A glycine closes one helix of the binding site on quinol monooxygenase from Tsukamurella, and its lack of a side chain leaves the backbone there open to a partner. Around it lie hydrophobic residues and a few charged ones, which a 92-residue minibinder is modelled to cover. All structures and outcomes described here are computed predictions, untested by experiment.

Target sequence: MTVLVSAVVKPTAEGRAAVREAIATALPLVRQEPGCISYDAAENESEFFFIEQWASPEALKAHSSSPAFTAMVQAIGELLQEPLQVRTGLAL

Starting binder: SGAIRKLIKKLKENFDKDKVADAFAELFEKYEEFDGDLSDEELEDILRELFEKHGVDSSDLDFEDVVRFFQNFMPWFIDPDEFRAFLKKLLE

Predicted complex (target, then binder):
């Protein structure tokens, strides 16, 4: 059952460039993870957001402990203006 | 954001990373048990208890900052074991 995820990352002004670099580094690596159907991120004037598709809940769970993901979180997590906003659901 | 960076540095330098990670992982378990229905004050109270339970001397910690740390990092993870492993790495 395909899983859809959306997430919003609001960096501090000082952290914005580092967050962009961390996300850009992670994108090609995460796209190679088992069960990743698509993994996209975009930037606007105030935030970054993710739009993701995973082949199964199990694939998404494995992603949450993957080296690419955890390295990104480590690089980003102290650079946020506010906590991550995330929504996850089974595709209709 | 500067406060979270300073807290991470303090935790790395002055605390047992395994005990700290275990306390935060148990907080994650409780947070899930209540479906995230815990106020900042409730999180602070529970975290003080968990630090004491796990042998973490928290007398020099600002618990507003500790709660914000939890709120910034916890949403990236699906379960407490992944969060615990991440925290041990973050605090090395």
């Amino acid at each position: 059952m395909t899983v859809l995820v959306s997430a919003v990352v609001k960096p501090t002004a000082e952290g914005r460039a580092a967050v962009r670099e961390a996300i850009a580094t992670a994108l090609p690596l995460v796209r190679q993870e088992p069960g990743c159907i698509s993994y996209d991120a975009a930037e606007n004037e105030s935030e970054f957001f993710f739009i993701e598709q995973w082949a199964s809940p199990e694939a998404l769970k494995a992603h949450s402990s993957s080296p690419a993901f955890t390295a990104m979180v480590q690089a980003i997590g102290e650079l946020l203006q506010e906590p991550l906003q995330v929504r996850t659901g089974l595709a209709l | 954001s500067g406060a979270i960076r300073k807290l991470i540095k303090k935790l790395k330098e002055n605390f047992d990373k395994d005990k700290v990670a275990d306390a935060f992982a148990e907080l994650f378990e409780k947070y899930e048990e209540f479906d995230g229905d815990l106020s900042d004050e409730e999180l602070e109270d529970i975290l003080r208890e968990l630090f004491e339970k796990h042998g973490v001397d928290s007398s020099d910690l600002d618990f507003e900052d500790v709660v914000r740390f939890f709120q910034n990092f916890m949403p990236w993870f699906i379960d407490p074991d992944e969060f615990r492993a991440f925290l041990k790495k973050l605090l090395e």

At the outset, the binder's fourth helix sets Phe73 against that glycine, Gly77, and Trp76 among the target's hydrophobic side chains. Its first helix reaches target Glu78, while its fifth helix and the preceding loop span target Leu60 to Gln74. Each step edits the baseline, the best design so far.

## Step 1: S1L/E82R

Should S1L/E82R be made, recognition of the target is predicted to deteriorate. Binder Glu82, in the fifth helix, forms a salt bridge with target Lys61, hydrogen bonds to Ser64 and rests against Ser65. Arginine trades these for packing and a backbone hydrogen bond at Lys61, bringing two positive charges together. Repulsion is a plausible cause, since neither residue at binder position 1 makes a lasting contact, but the edits are not tested separately. Both are discarded.

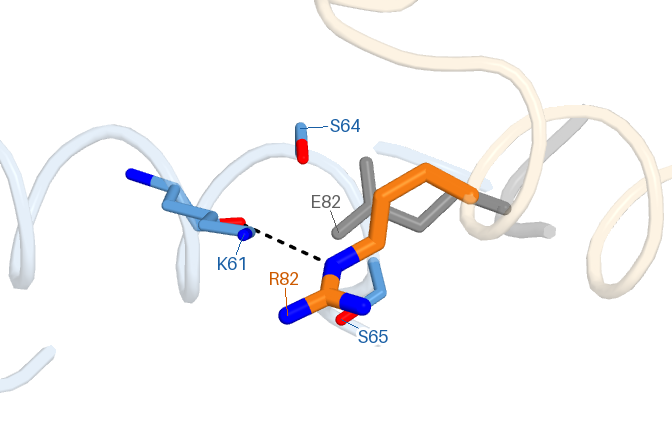
E82R is shown with the old side chain in gray, the new one in orange, and target Lys61, Ser64 and Ser65 in blue. Dashes in these pictures mark polar contacts in a single prediction; the text follows the consensus of the predictions, so the two can differ.

## Step 2: F28A/W76Y

As far as predicted binding goes, F28A/W76Y is severely detrimental. Binder Trp76 ordinarily contacts target Val9, Phe69, Val73, Ile76 and Leu84, whereas this variant cannot be placed reliably on the target. The smaller, more polar tyrosine may fill that patch poorly. Alternatively, removing Phe28, which has no steady target contact, may undermine the binder's fold around its second helix. The baseline stands.

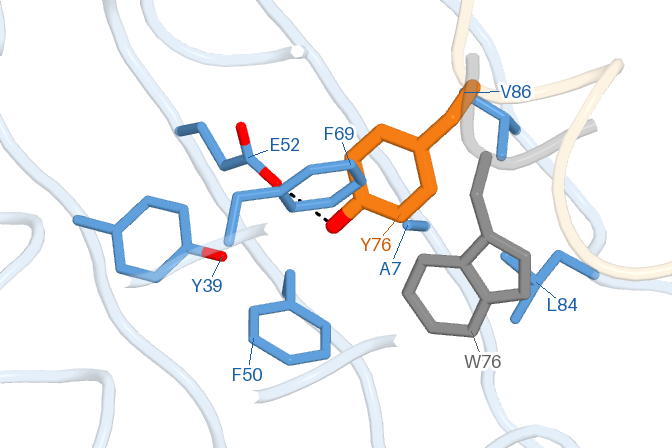
W76Y is shown among target residues including Phe69, Leu84 and Val86.

## Step 3: P75I

P75I is expected to render the binder far less potent than the baseline at binding the target. Pro75, in the fourth helix, lies against target Leu84. Isoleucine reaches Pro83 as well, but the binder shifts, gaining some contacts while its Ile78 leaves target Leu60 and its Glu82 loses the hydrogen bond to Ser64. Proline's compact ring probably helps seat this helix, and it stays.

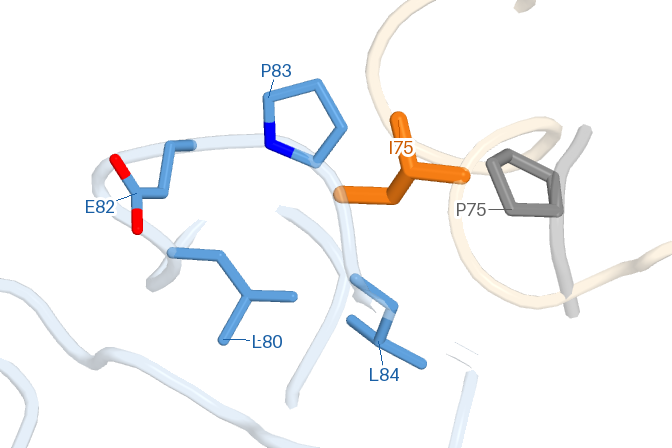
P75I is shown beside target Leu80, Glu82, Pro83 and Leu84.

## Step 4: R5L/I8V

According to the prediction, the R5L/I8V variant binds worse than the baseline. In the first helix, Arg5 forms a salt bridge with target Glu78, whereas leucine only grazes Gln74 and Glu78. Binder position 8 is marginal either way, brushing Glu78 as isoleucine and Gln74 as valine. The lost charge pair may contribute, although the paired edits leave this open. Neither is kept.

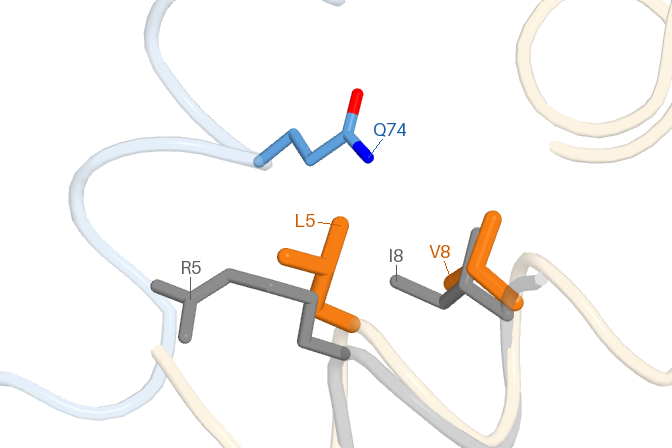
R5L/I8V is shown near target Gln74, with the old binder superimposed on the new pose.

## Step 5: F86N

Under F86N, the modelled interaction with the target is strongly disfavoured. Phe86, in the fifth helix, covers target Val73 and Gln74, and with asparagine no dependable binding arrangement emerges. A short polar amide presumably cannot replace the ring's broad nonpolar surface. The edit is dropped.

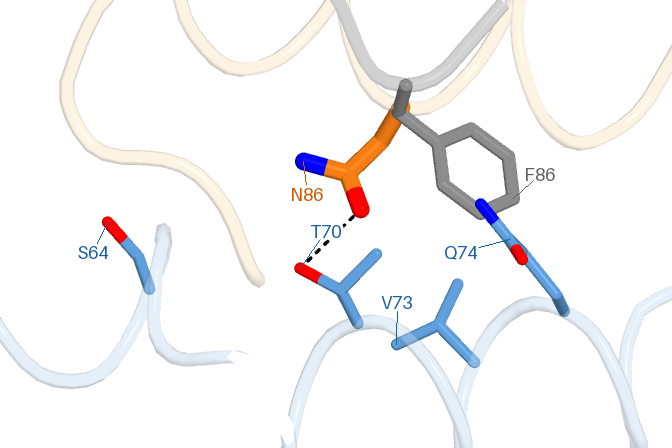
F86N is shown with target Ser64, Thr70, Val73 and Gln74.

## Step 6: F86W

With F86W introduced, the computed affinity falls, though less steeply than with asparagine. Tryptophan keeps target Val73 but exchanges Gln74 for Thr70, and binder Trp76 picks up target Met72. Together, the two substitutions suggest that this spot suits a hydrophobic ring of phenylalanine's size. Phe86 remains.

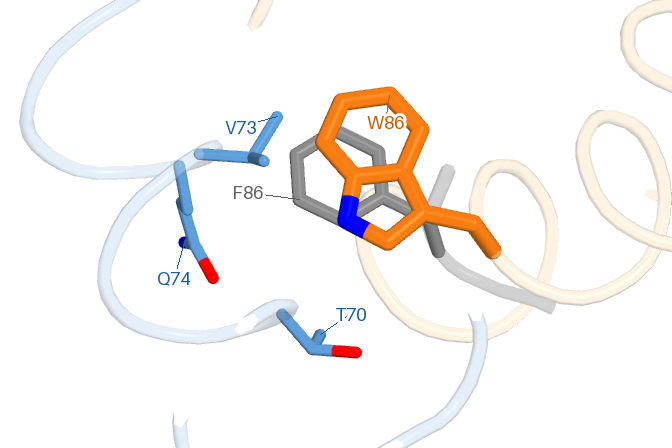
F86W is shown with target Thr70, Val73 and Gln74.

## Step 7: F73M/W76F

Should F73M/W76F be made, recognition is expected to deteriorate sharply. Binder Phe73 normally lies over target Val73 and Gly77, beside the patch occupied by Trp76, but the variant has no trustworthy pose. Losing one ring and shrinking the other may leave too little surface to anchor the fourth helix. Each edit's share is unknown, and both are rejected.

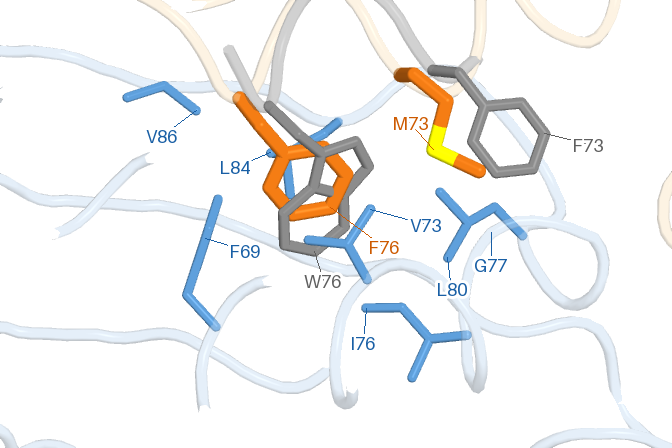
F73M/W76F is shown with target residues including Phe69, Val73, Ile76, Gly77 and Leu84.

## Step 8: D22N

For binding as modelled, D22N is beneficial. Neither aspartate nor asparagine at this position in the binder's second helix contacts the target consistently, so contacts do not explain the gain. The edit removes a negative charge with little change of shape, and it enters the baseline.

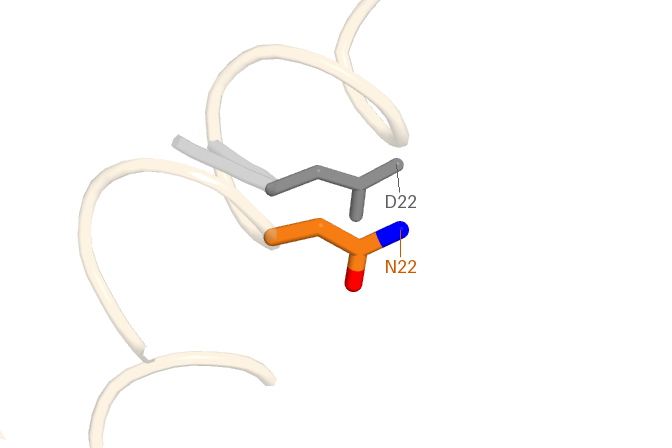
D22N is shown with no target residue close enough to draw.

## Step 9: S1Q

S1Q is predicted to make the binder less potent than the new baseline. Ser1 only skims target Glu78, while glutamine lies against it and adds a backbone hydrogen bond. The binder moves, however. It gains contacts with target Gln74 and Gly77, but Arg5 loses its salt bridge to Glu78 and Trp76 leaves target Val9. These losses appear to outweigh the gains, and Ser1 is retained.

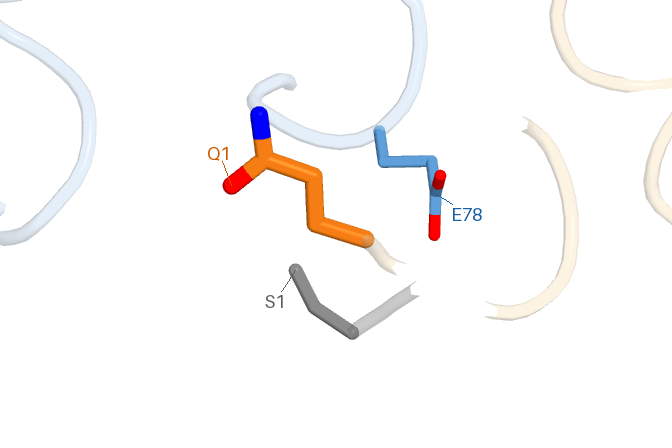
S1Q is shown beside target Glu78, with the old binder superimposed on the new pose.

## Step 10: I4L

The prediction has the I4L variant binding worse than the baseline. Both isomers at this first-helix position lean on target Glu78, so the contacts offer no clear reason. Their different branching may alter the fit. Ile4 stays.

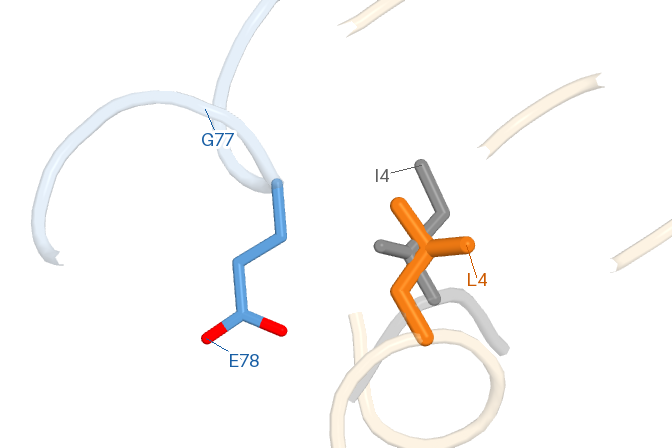
I4L is shown beside target Gly77 and Glu78.

## Step 11: F73Y

Under F73Y, interaction with the target is predicted to be favoured. Tyrosine preserves the ring's contacts with target Val73 and Gly77 and adds a hydrogen bond to the backbone of Glu78. The likely advantage is that its hydroxyl finds a polar partner without sacrificing any packing. F73Y joins D22N in the baseline.

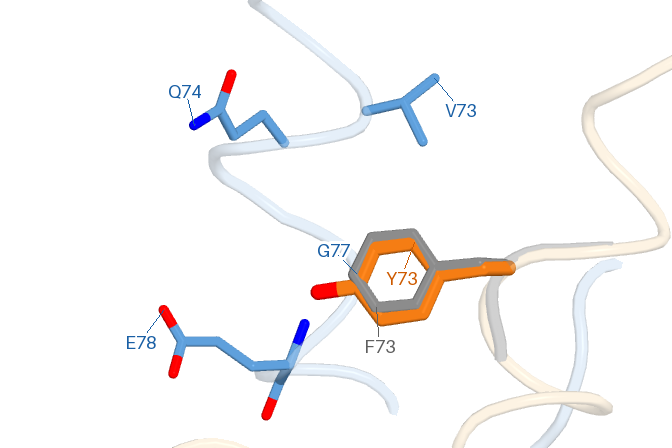
F73Y is shown with target Val73, Gln74, Gly77 and Glu78.

## Step 12: R5M

With R5M introduced, the predicted affinity falls. In this baseline, binder Arg5 touches target Glu78 without a salt bridge, and methionine does likewise. Elsewhere, binder Arg68 loses its hydrogen bond to the backbone of target Leu80. That loss, or the removal of positive charge near Glu78, could account for the result. The edit is set aside.

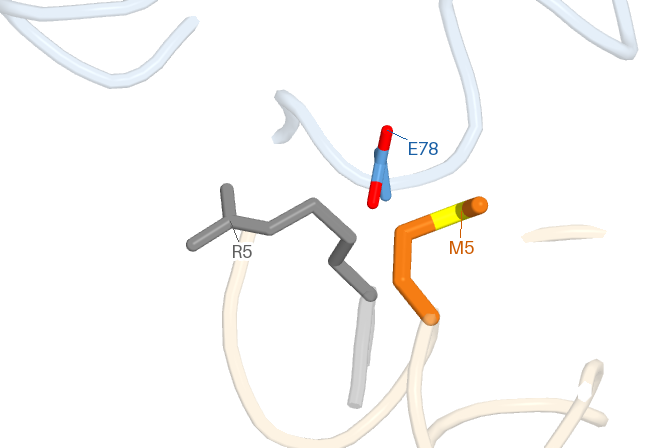
R5M is shown beside target Glu78.

## Step 13: I78P/E82V

Should I78P/E82V be made, modelled recognition improves. Beforehand, Ile78 in the binder's loop contacts target Leu60 and Lys61, and Glu82 hydrogen bonds to Ser64, its original salt bridge now absent. Afterwards, proline and valine both nestle against Ser64. Proline may stiffen the loop, and valine may spare the cost of partly burying a charge, but neither can be credited alone. Both are carried forward.

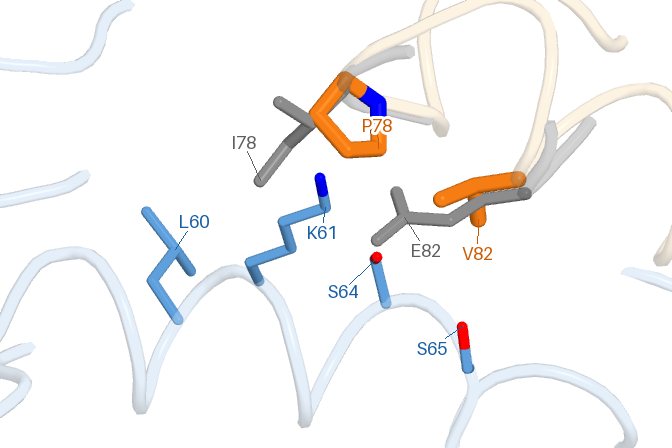
I78P/E82V is shown with target Leu60, Lys61, Ser64 and Ser65.

## Step 14: I4L/Q71Y

As far as computed binding goes, I4L/Q71Y is about neutral. Binder position 4 still touches target Glu78, while tyrosine in the fourth helix makes fuller contact with target Pro83 than Gln71 does. Because I4L alone is unfavourable in step 10, the edits may offset each other, although the baseline has since changed. Neither is adopted.

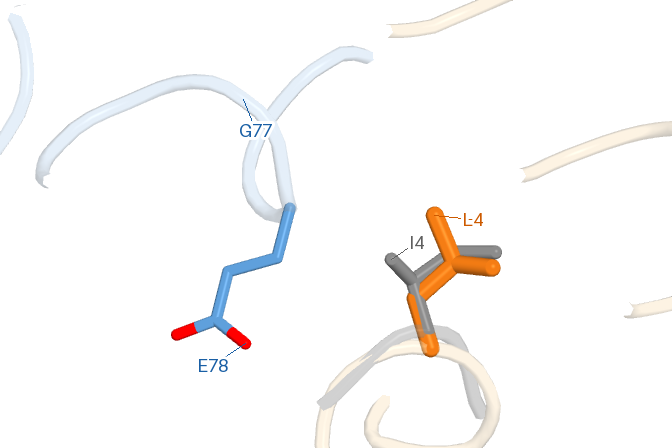
The I4L edit of this pair is shown with target Gly77 and Glu78.

## Step 15: R68Y

R68Y is expected to leave the binder less potent than the baseline. Arg68, in the fourth helix, now hydrogen bonds to the backbone of target Gln81. Tyrosine bonds to that of Leu80 instead, and binder Asn72 loses both its contact with Leu80 and its hydrogen bond to the Gly77 backbone. The rigid ring may disturb this neighbour one helical turn away. Arg68 is kept.

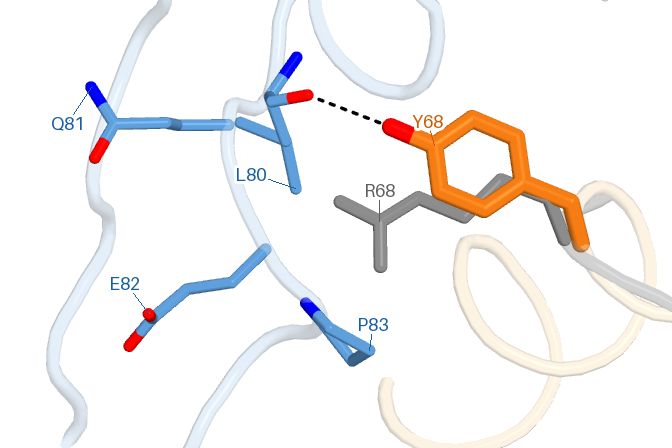
R68Y is shown with target Leu80, Gln81, Glu82 and Pro83.

## Step 16: R5M

According to the prediction, the R5M variant binds worse than the present baseline too. Here binder Arg5 both touches target Glu78 and forms a salt bridge with it, and methionine preserves only the packing. This agrees with steps 4 and 12 in suggesting a preference for positive charge at this position. The edit is discarded.

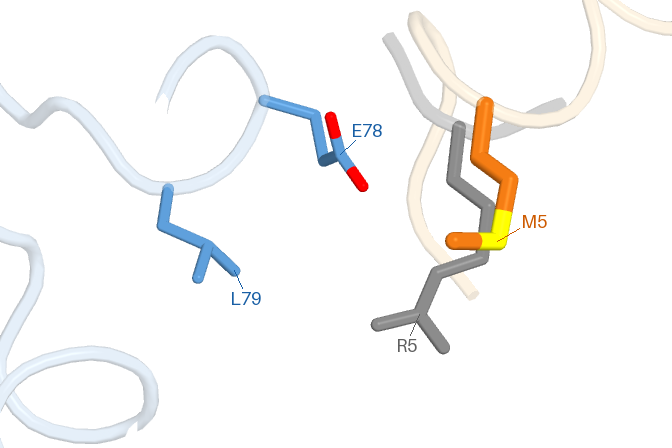
R5M is shown beside target Glu78 and Leu79.

## The resulting design

The best design carries D22N/F73Y/I78P/E82V. It is predicted to bind far better than the starting binder, with a confidently modelled interface.

Final binder: SGAIRKLIKKLKENFDKDKVANAFAELFEKYEEFDGDLSDEELEDILRELFEKHGVDSSDLDFEDVVRFFQNYMPWFPDPDVFRAFLKKLLE

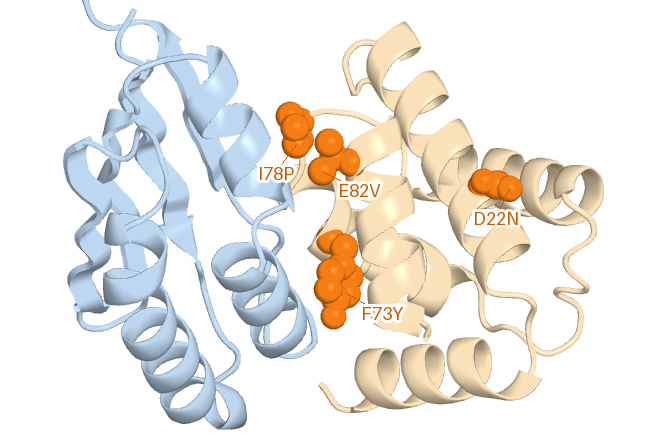
The final complex is shown with the target in pale blue, the binder in pale orange and the side chains that differ from the start as orange spheres.

The predictions favour an aromatic centre. Binder Trp76 spans target Val9, Phe69, Val73, Ile76 and Leu84, flanked by Phe77 and a compact Pro75. Both variants that shrink Trp76 fare badly, though each carries a second edit. Binder position 86 does best with phenylalanine, and position 73 with tyrosine, which covers target Gly77 and bonds to the adjacent backbone.

At the edges, the models favour binder Ile4 and a positive Arg5 beside target Glu78, with Arg68 and Asn72 hydrogen bonding to the target backbone. Near target Ser64 they favour the small nonpolar pair Pro78 and Val82, while binder Asp79 keeps a salt bridge to Lys61. Binder Asn22 is preferred for reasons the contacts do not reveal. The predictions argue against positive charge facing target Lys61, a small polar or oversized side chain at binder position 86, and new contacts that come at the price of displacing established ones.